The starting design is a 63-residue minibinder that rests a helix and a strand against Universal stress protein C from Enterobacteriaceae.

Target sequence: MSYTHILVAVAVTPESHQLLAKAVSIARPIQAKISLITLASDPELYNQFAAPMMEDLRAVMHEETKNFLEMLGKKADYPIEQTFITYGELSPHIIDVCRKHHVDLVICGNHNHSFFSRASCSAKKCR

Starting binder: MTRKEKRDLFEEELDKEAEEFEEYRKKEGLDSPEYYMYLNVYVFDENGDLEDEKTYEVPLPPN

The binder's first strand pairs with a target strand, using backbone hydrogen bonds from N40, Y42 and F44 to target C108, V106 and D104. Its first helix lays L9, F10 and L14 over a hydrophobic patch that includes target I26, I30 and L105. Around these contacts, binder R3, E17 and D49 form salt bridges with target D104, K22 and R99, respectively.

All structures and binding effects here are computed rather than measured, so they may be mistaken. Each round mutates the parent, meaning the best design so far, and is compared with it.

## Round 1: R3E and L14K

R3E with L14K gives a poorer predicted binder. The variant cannot be placed reliably on the target, so any explanation rests on the parent's contacts. Glutamate would put a negative charge beside target D104, while lysine would bring a charge against hydrophobic target I26. Either could be responsible.

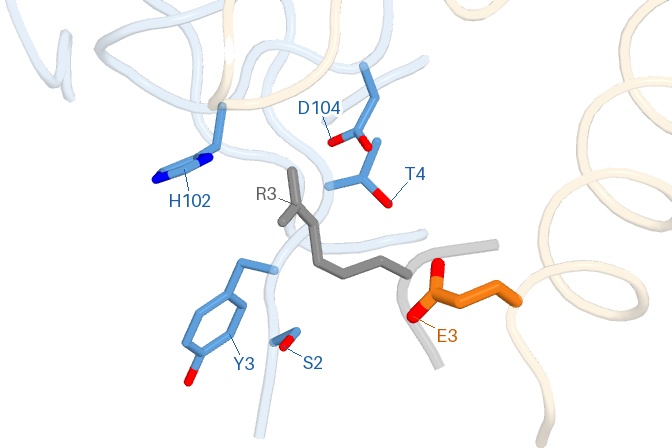
R3E laid onto the parent's pose, with the old side chain gray, the new one orange, and target residues including T4, H102 and D104 blue. The close-ups each come from a single predicted structure, whose polar contacts are dashed; the description keeps to bonds found in a majority of the models.

## Round 2: F10Y and F44H

With F10Y and F44H, the design ranks lower, and its binding geometry is uncertain. In the parent, F10 sits among target I6, I26, I30, L105 and I107, and F44 lies against target C98 and V106. Both mutations add polar groups to greasy surroundings, where shedding water is probably costly.

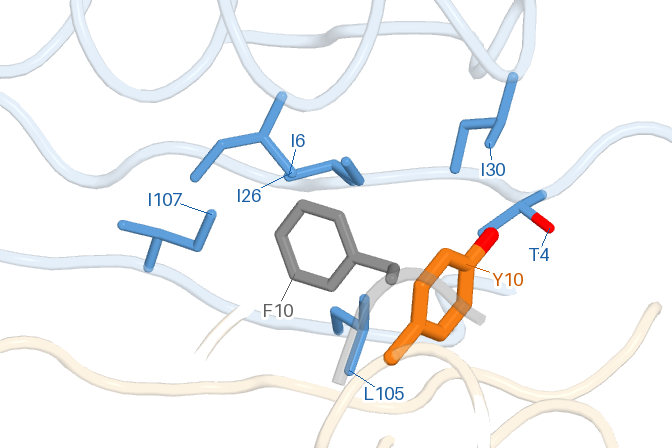
F10Y superimposed on the parent's pose, among target I6, I26, I30, L105 and I107.

## Round 3: L39E and E53Q

Together, L39E and E53Q are predicted to destabilize the complex, and no dependable pose emerges. The parent's L39, on the first strand, touches target K22 and I107, whereas E53, on the second, only grazes the target. A charge next to that isoleucine is the likelier problem, though the pair does not prove it.

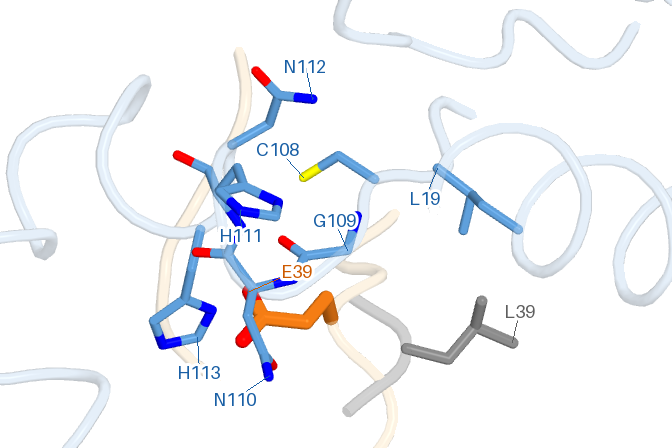
L39E laid onto the parent's pose, near target L19, C108, G109 and N110.

## Round 4: F44Y

F44Y alone ranks lower. The parent's phenylalanine covers target C98 and V106, and tyrosine adds just a hydroxyl. That group may be hard to accommodate in this parent, but the model is too uncertain to show why.

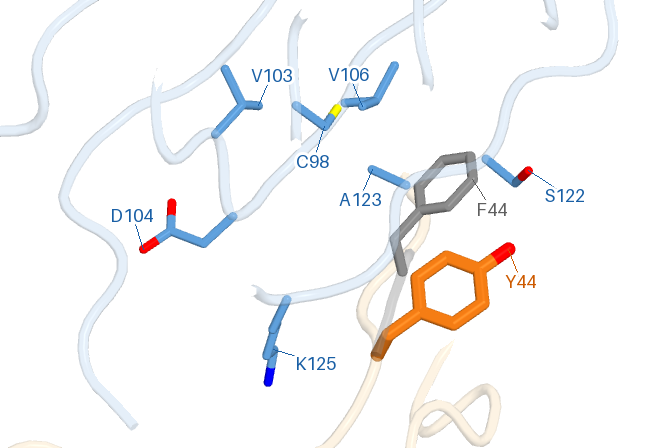
F44Y beside target C98, V103, D104 and V106.

## Round 5: V43I

V43I leaves the ranking about the same, so the parent keeps valine. Either side chain reaches from the first strand to target L105, and the extra carbon finds no new partner.

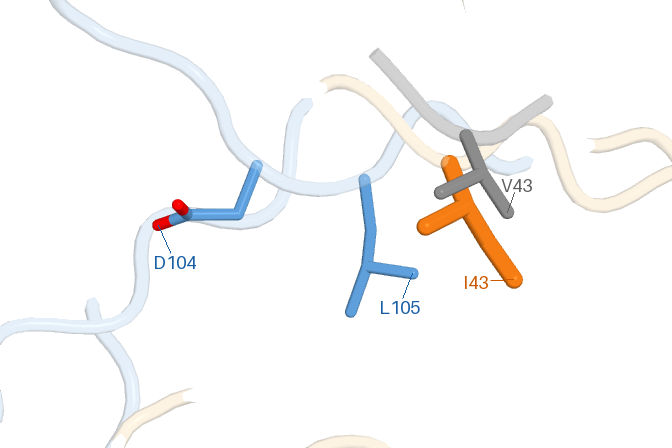
V43I with target D104 and L105.

## Round 6: R3T

R3T ranks about level with the parent and is not kept. Threonine gives up arginine's bonds to target T4, H102 and D104 and merely brushes target S2. The binder shifts, losing some helix contacts while its F44 gains one with target D104. The contacts do not explain why these losses cost so little.

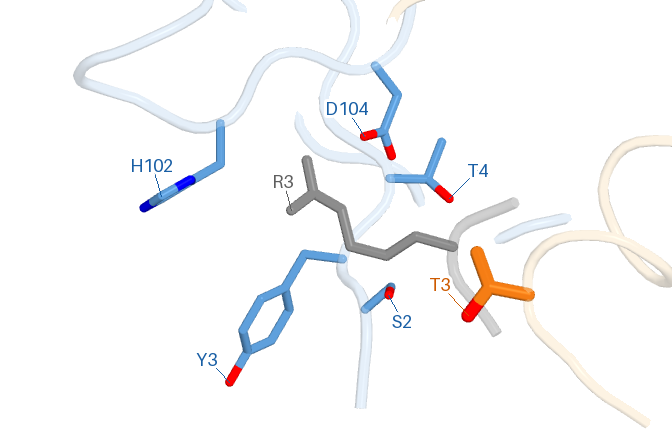
R3T near target S2, T4, H102 and D104.

## Round 7: Y38T and F44L

With Y38T and F44L, the modelled interface improves, and both mutations pass into the new parent. T38 touches target N110 as tyrosine did. L44 keeps the backbone bond to target D104 and the contact with C98, while trading target V106 for V103 and D104. Binder K6 also reaches target I30. Threonine's preference for strands or a better fit for leucine could account for the gain.

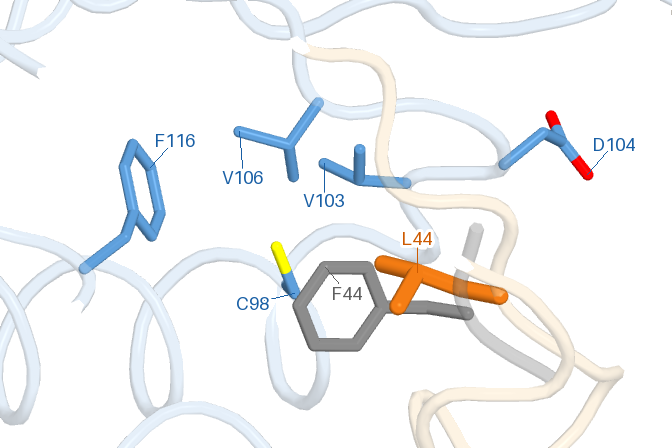
F44L among target C98, V103, D104 and V106.

## Round 8: F10A

F10A makes a better predicted binder and is carried forward. This is surprising, since phenylalanine nestles against target I26, L105 and I107, and alanine hardly reaches the patch. Binder K6 and L9 lose interactions with target I30, but binder L39 and Y42 gain contacts with target K22 and F115. Perhaps removing the bulky ring lets the strand settle more comfortably.

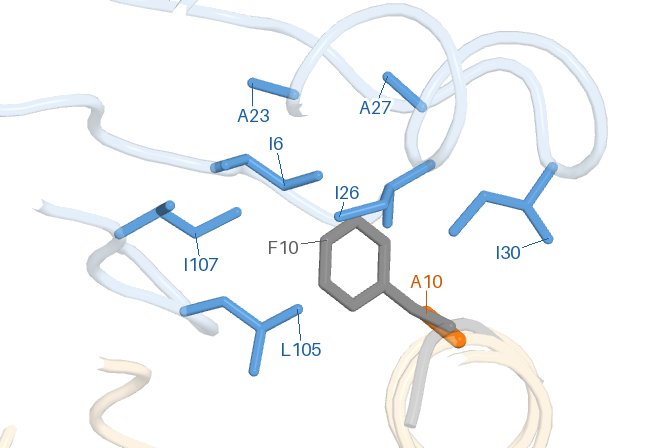
F10A facing target I6, I26, I30, L105 and I107.

## Round 9: R3K

The R3K variant ranks lower. Lysine preserves the salt bridge to target D104 and the backbone bond to T4, but loses the hydrogen bonds to the backbone of target Y3 and H102. Arginine's branched tip can donate in several directions, which seems to add something beyond its charge.

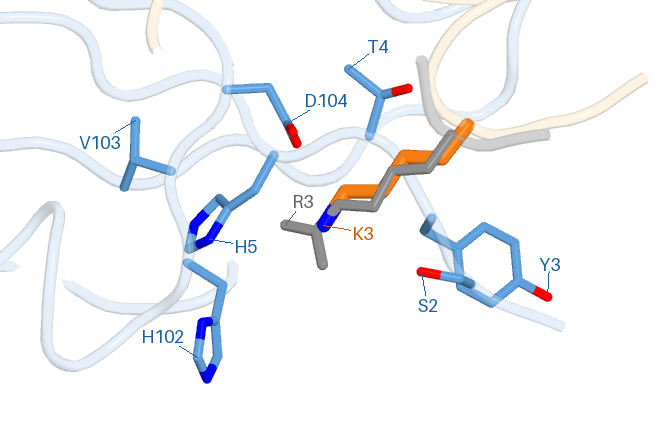
R3K beside target Y3, T4, H102 and D104.

## Round 10: N47D

N47D makes little difference to predicted binding, and the parent stands. A negative charge might attract target R99, but this loop position stays at the edge of its reach with either side chain.

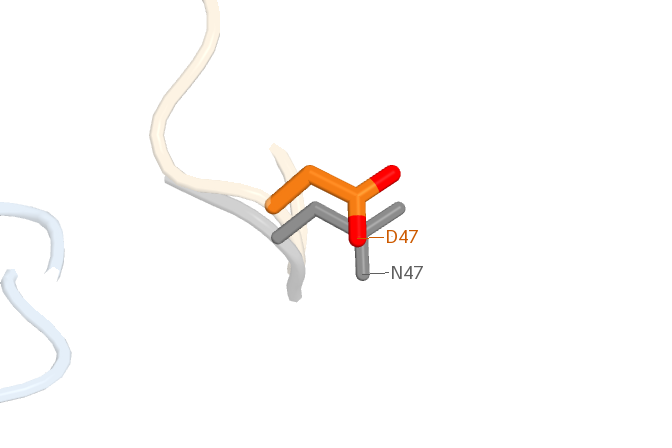
N47D, with no target residue close enough to be drawn.

## Round 11: E13M and V58L

E13M and V58L are jointly predicted to stabilize the complex, and both are kept. Binder E13 has no steady partner, whereas methionine lies against target I26 and P29. On the second strand, L58 maintains valine's contact with target K22. Binder L9 and L39 also pick up target I30 and L19. Wider hydrophobic coverage is a plausible reason, although neither mutation is tested alone.

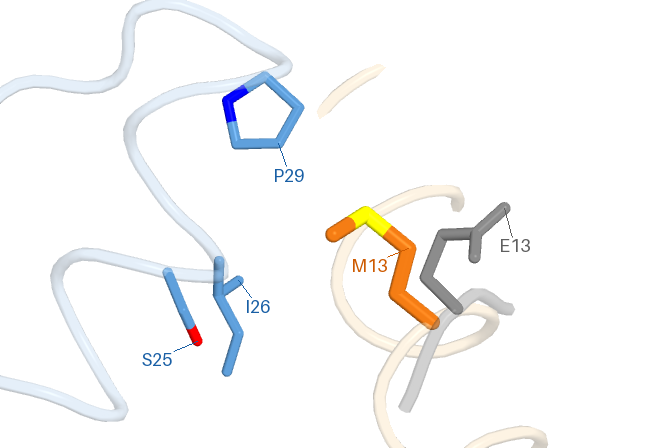
E13M next to target S25, I26 and P29.

## Round 12: R3N and D49Q

Combining R3N with D49Q yields a far poorer predicted binder. N3 hydrogen-bonds to target T4 and D104 but cannot form a salt bridge, and Q49 loses hold of target R99. Removing both charge pairs at once may be more than neutral hydrogen bonds can make up for.

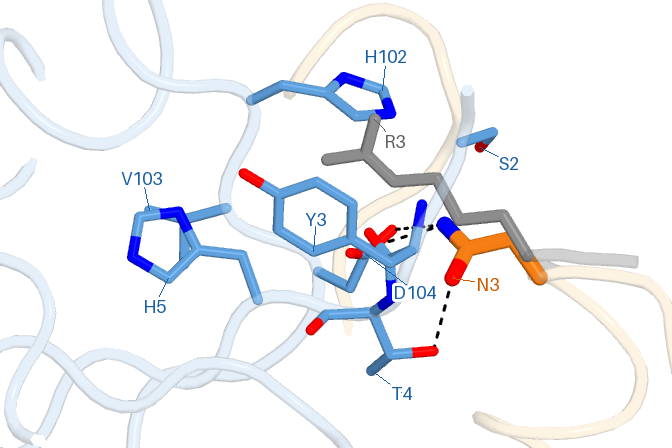
R3N with target Y3, T4, H102 and D104.

## Round 13: M13L and L58E

The modelled interface deteriorates with M13L and L58E. Leucine still touches target P29 but no longer reaches I26. E58 gains a salt bridge with target K22 and a hydrogen bond to Q18, and binder V41 meets target I107. These additions apparently fail to offset the lost contact or the cost of partly burying a glutamate.

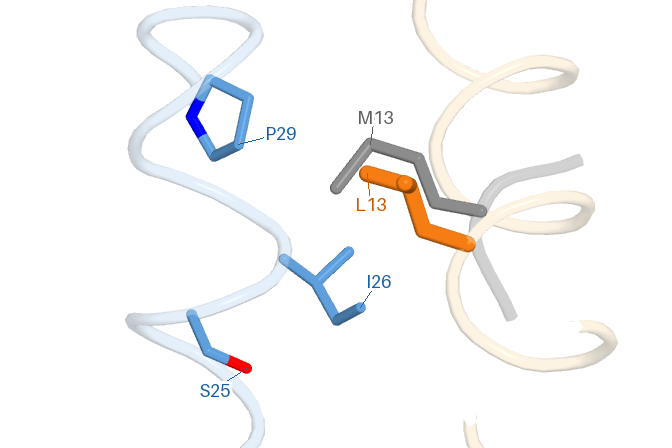
M13L alongside target S25, I26 and P29.

## Round 14: R7L and D49P

R7L plus D49P ranks far lower, with no trustworthy placement on the target. In the parent, R7 lies along target D104 and L105, and D49 pairs with target R99. Leucine removes a positive charge near an aspartate, while proline removes a salt bridge and may distort the binder's loop.

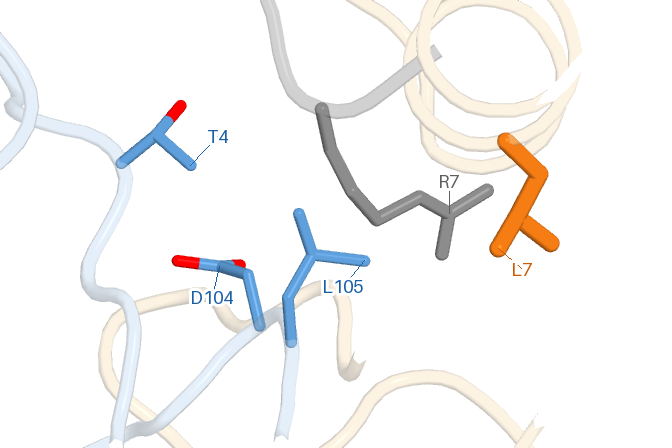
R7L overlaid on the parent's pose, near target T4, D104 and L105.

## Round 15: Y42R and L50P

Y42R with L50P is predicted to destabilize the complex. R42 keeps the backbone bond to target V106 but loses tyrosine's packing against V106, F115 and F116. In the binder's loop, P50 also lets go of target F116. Uncovering this hydrophobic surface probably outweighs new strand contacts with target I107 and N110.

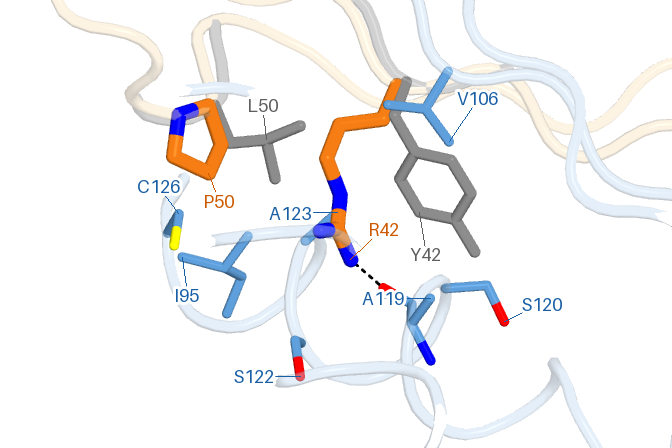
Y42R and L50P with target residues including I95, V106, S122 and A123.

## Round 16: R3K

R3K, now in a parent carrying M13 and L58, ranks far lower. This time lysine only rests against target S2 and Y3, without the bonds to T4, H102 or D104. Binder R7, M13 and M37 lose contacts too, suggesting that the disturbance spreads across the interface.

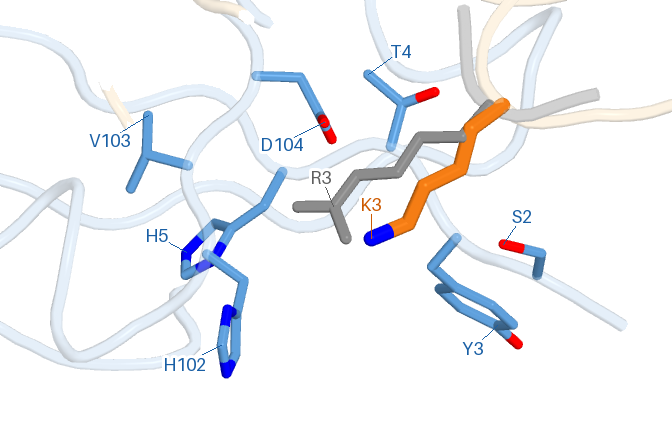
R3K near target S2, Y3, T4 and D104.

## Round 17: E11V

E11V is a better predicted binder and becomes the parent. Glutamate at this helix position has no steady target contact, valine only skims target L105, and binder L39 loses target L19. The contacts offer little explanation, though removing a charge near a hydrophobic surface may help.

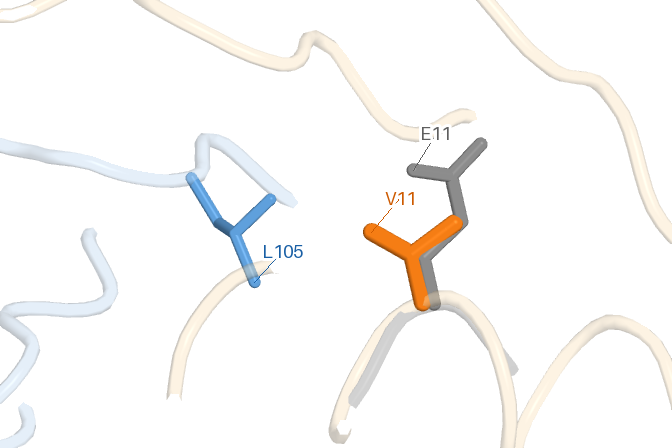
E11V beside target L105.

## Round 18: N40Q and Y42Q

With N40Q and Y42Q, predicted binding is essentially unchanged, and neither is adopted. Both glutamines preserve the strand's backbone bonds. Q40 additionally touches target R118, while Q42 swaps packing against target V106 for hydrogen bonds to the backbone of C121 and A123. Such gains may balance the losses, which include the salt bridge from binder D49 to target R99.

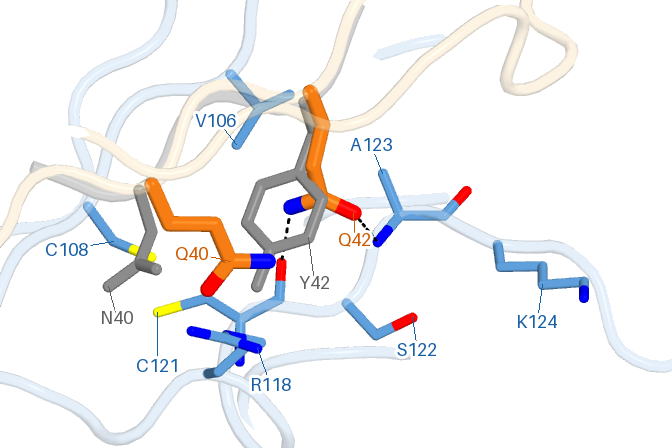
Y42Q and N40Q among target V106, C108, R118, C121 and A123.

## Round 19: L14M and L44Y

L14M with L44Y ranks about even, so the parent remains. M14 touches target I26 as leucine does. Y44 retains the strand pairing and hydrogen-bonds to the backbone of target A123 and K124, while binder D49 loses its salt bridge. Those polar partners may explain why tyrosine is tolerated here, unlike in round 4, but the surrounding sequence also differs.

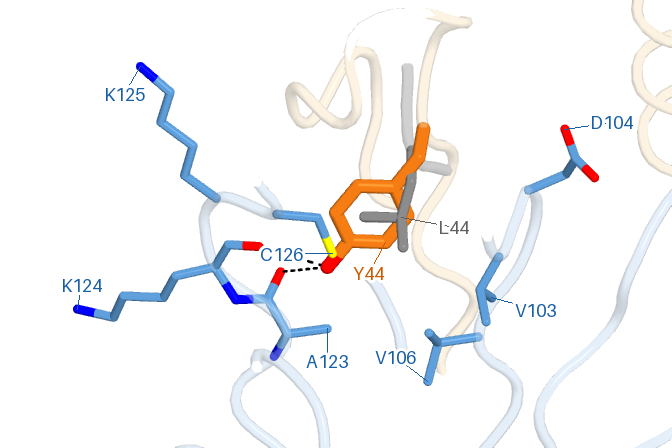
L44Y with target D104, V106, A123, K124 and C126.

## The best design

The round 17 variant is the best of the series and ranks far higher than the start. It carries F10A, E11V, E13M, Y38T, F44L and V58L, and its interface is predicted with confidence.

Final binder: MTRKEKRDLAVEMLDKEAEEFEEYRKKEGLDSPEYYMTLNVYVLDENGDLEDEKTYELPLPPN

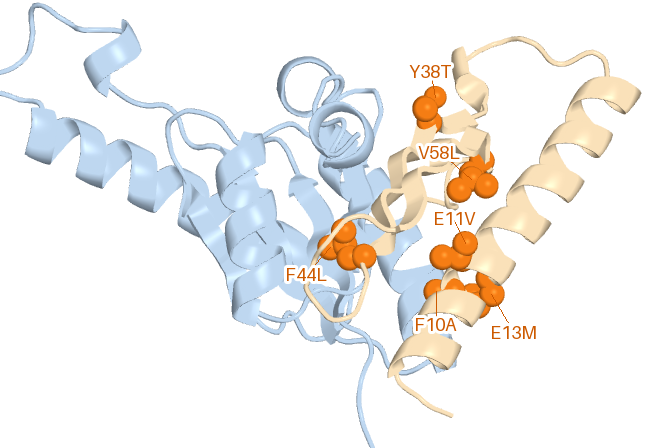
The whole final complex, with the target pale blue, the binder pale orange, and side chains that differ from the start as orange spheres.

## What this target wants

The predictions favor a binder strand that pairs through positions 38, 40, 42 and 44 with the backbone of target N110, C108, V106 and D104. The best version has threonine at 38 and hydrophobic side chains at 39, 43 and 44. Polar substitutions at 42 and 44 appear tolerable when they find hydrogen-bond partners.

On the binder's helix, the models favor nonpolar residues at 9, 13 and 14 over target I26, P29 and I30, with valine at 11. Bigger is not always better, as alanine outranks phenylalanine at 10. Around the rim, the best design pairs R3, E17 and D49 with target D104, K22 and R99, and rests L58 against that same lysine. Arginine is preferred to lysine at 3, although threonine is tolerated there in the starting design.

The predictions argue against adding charge at binder positions 14, 39, 42 and 58, placing proline at 49 or 50, and removing the R3 and D49 salt bridges together. Each of those warnings comes from paired mutations, so the share owed to any single residue remains uncertain.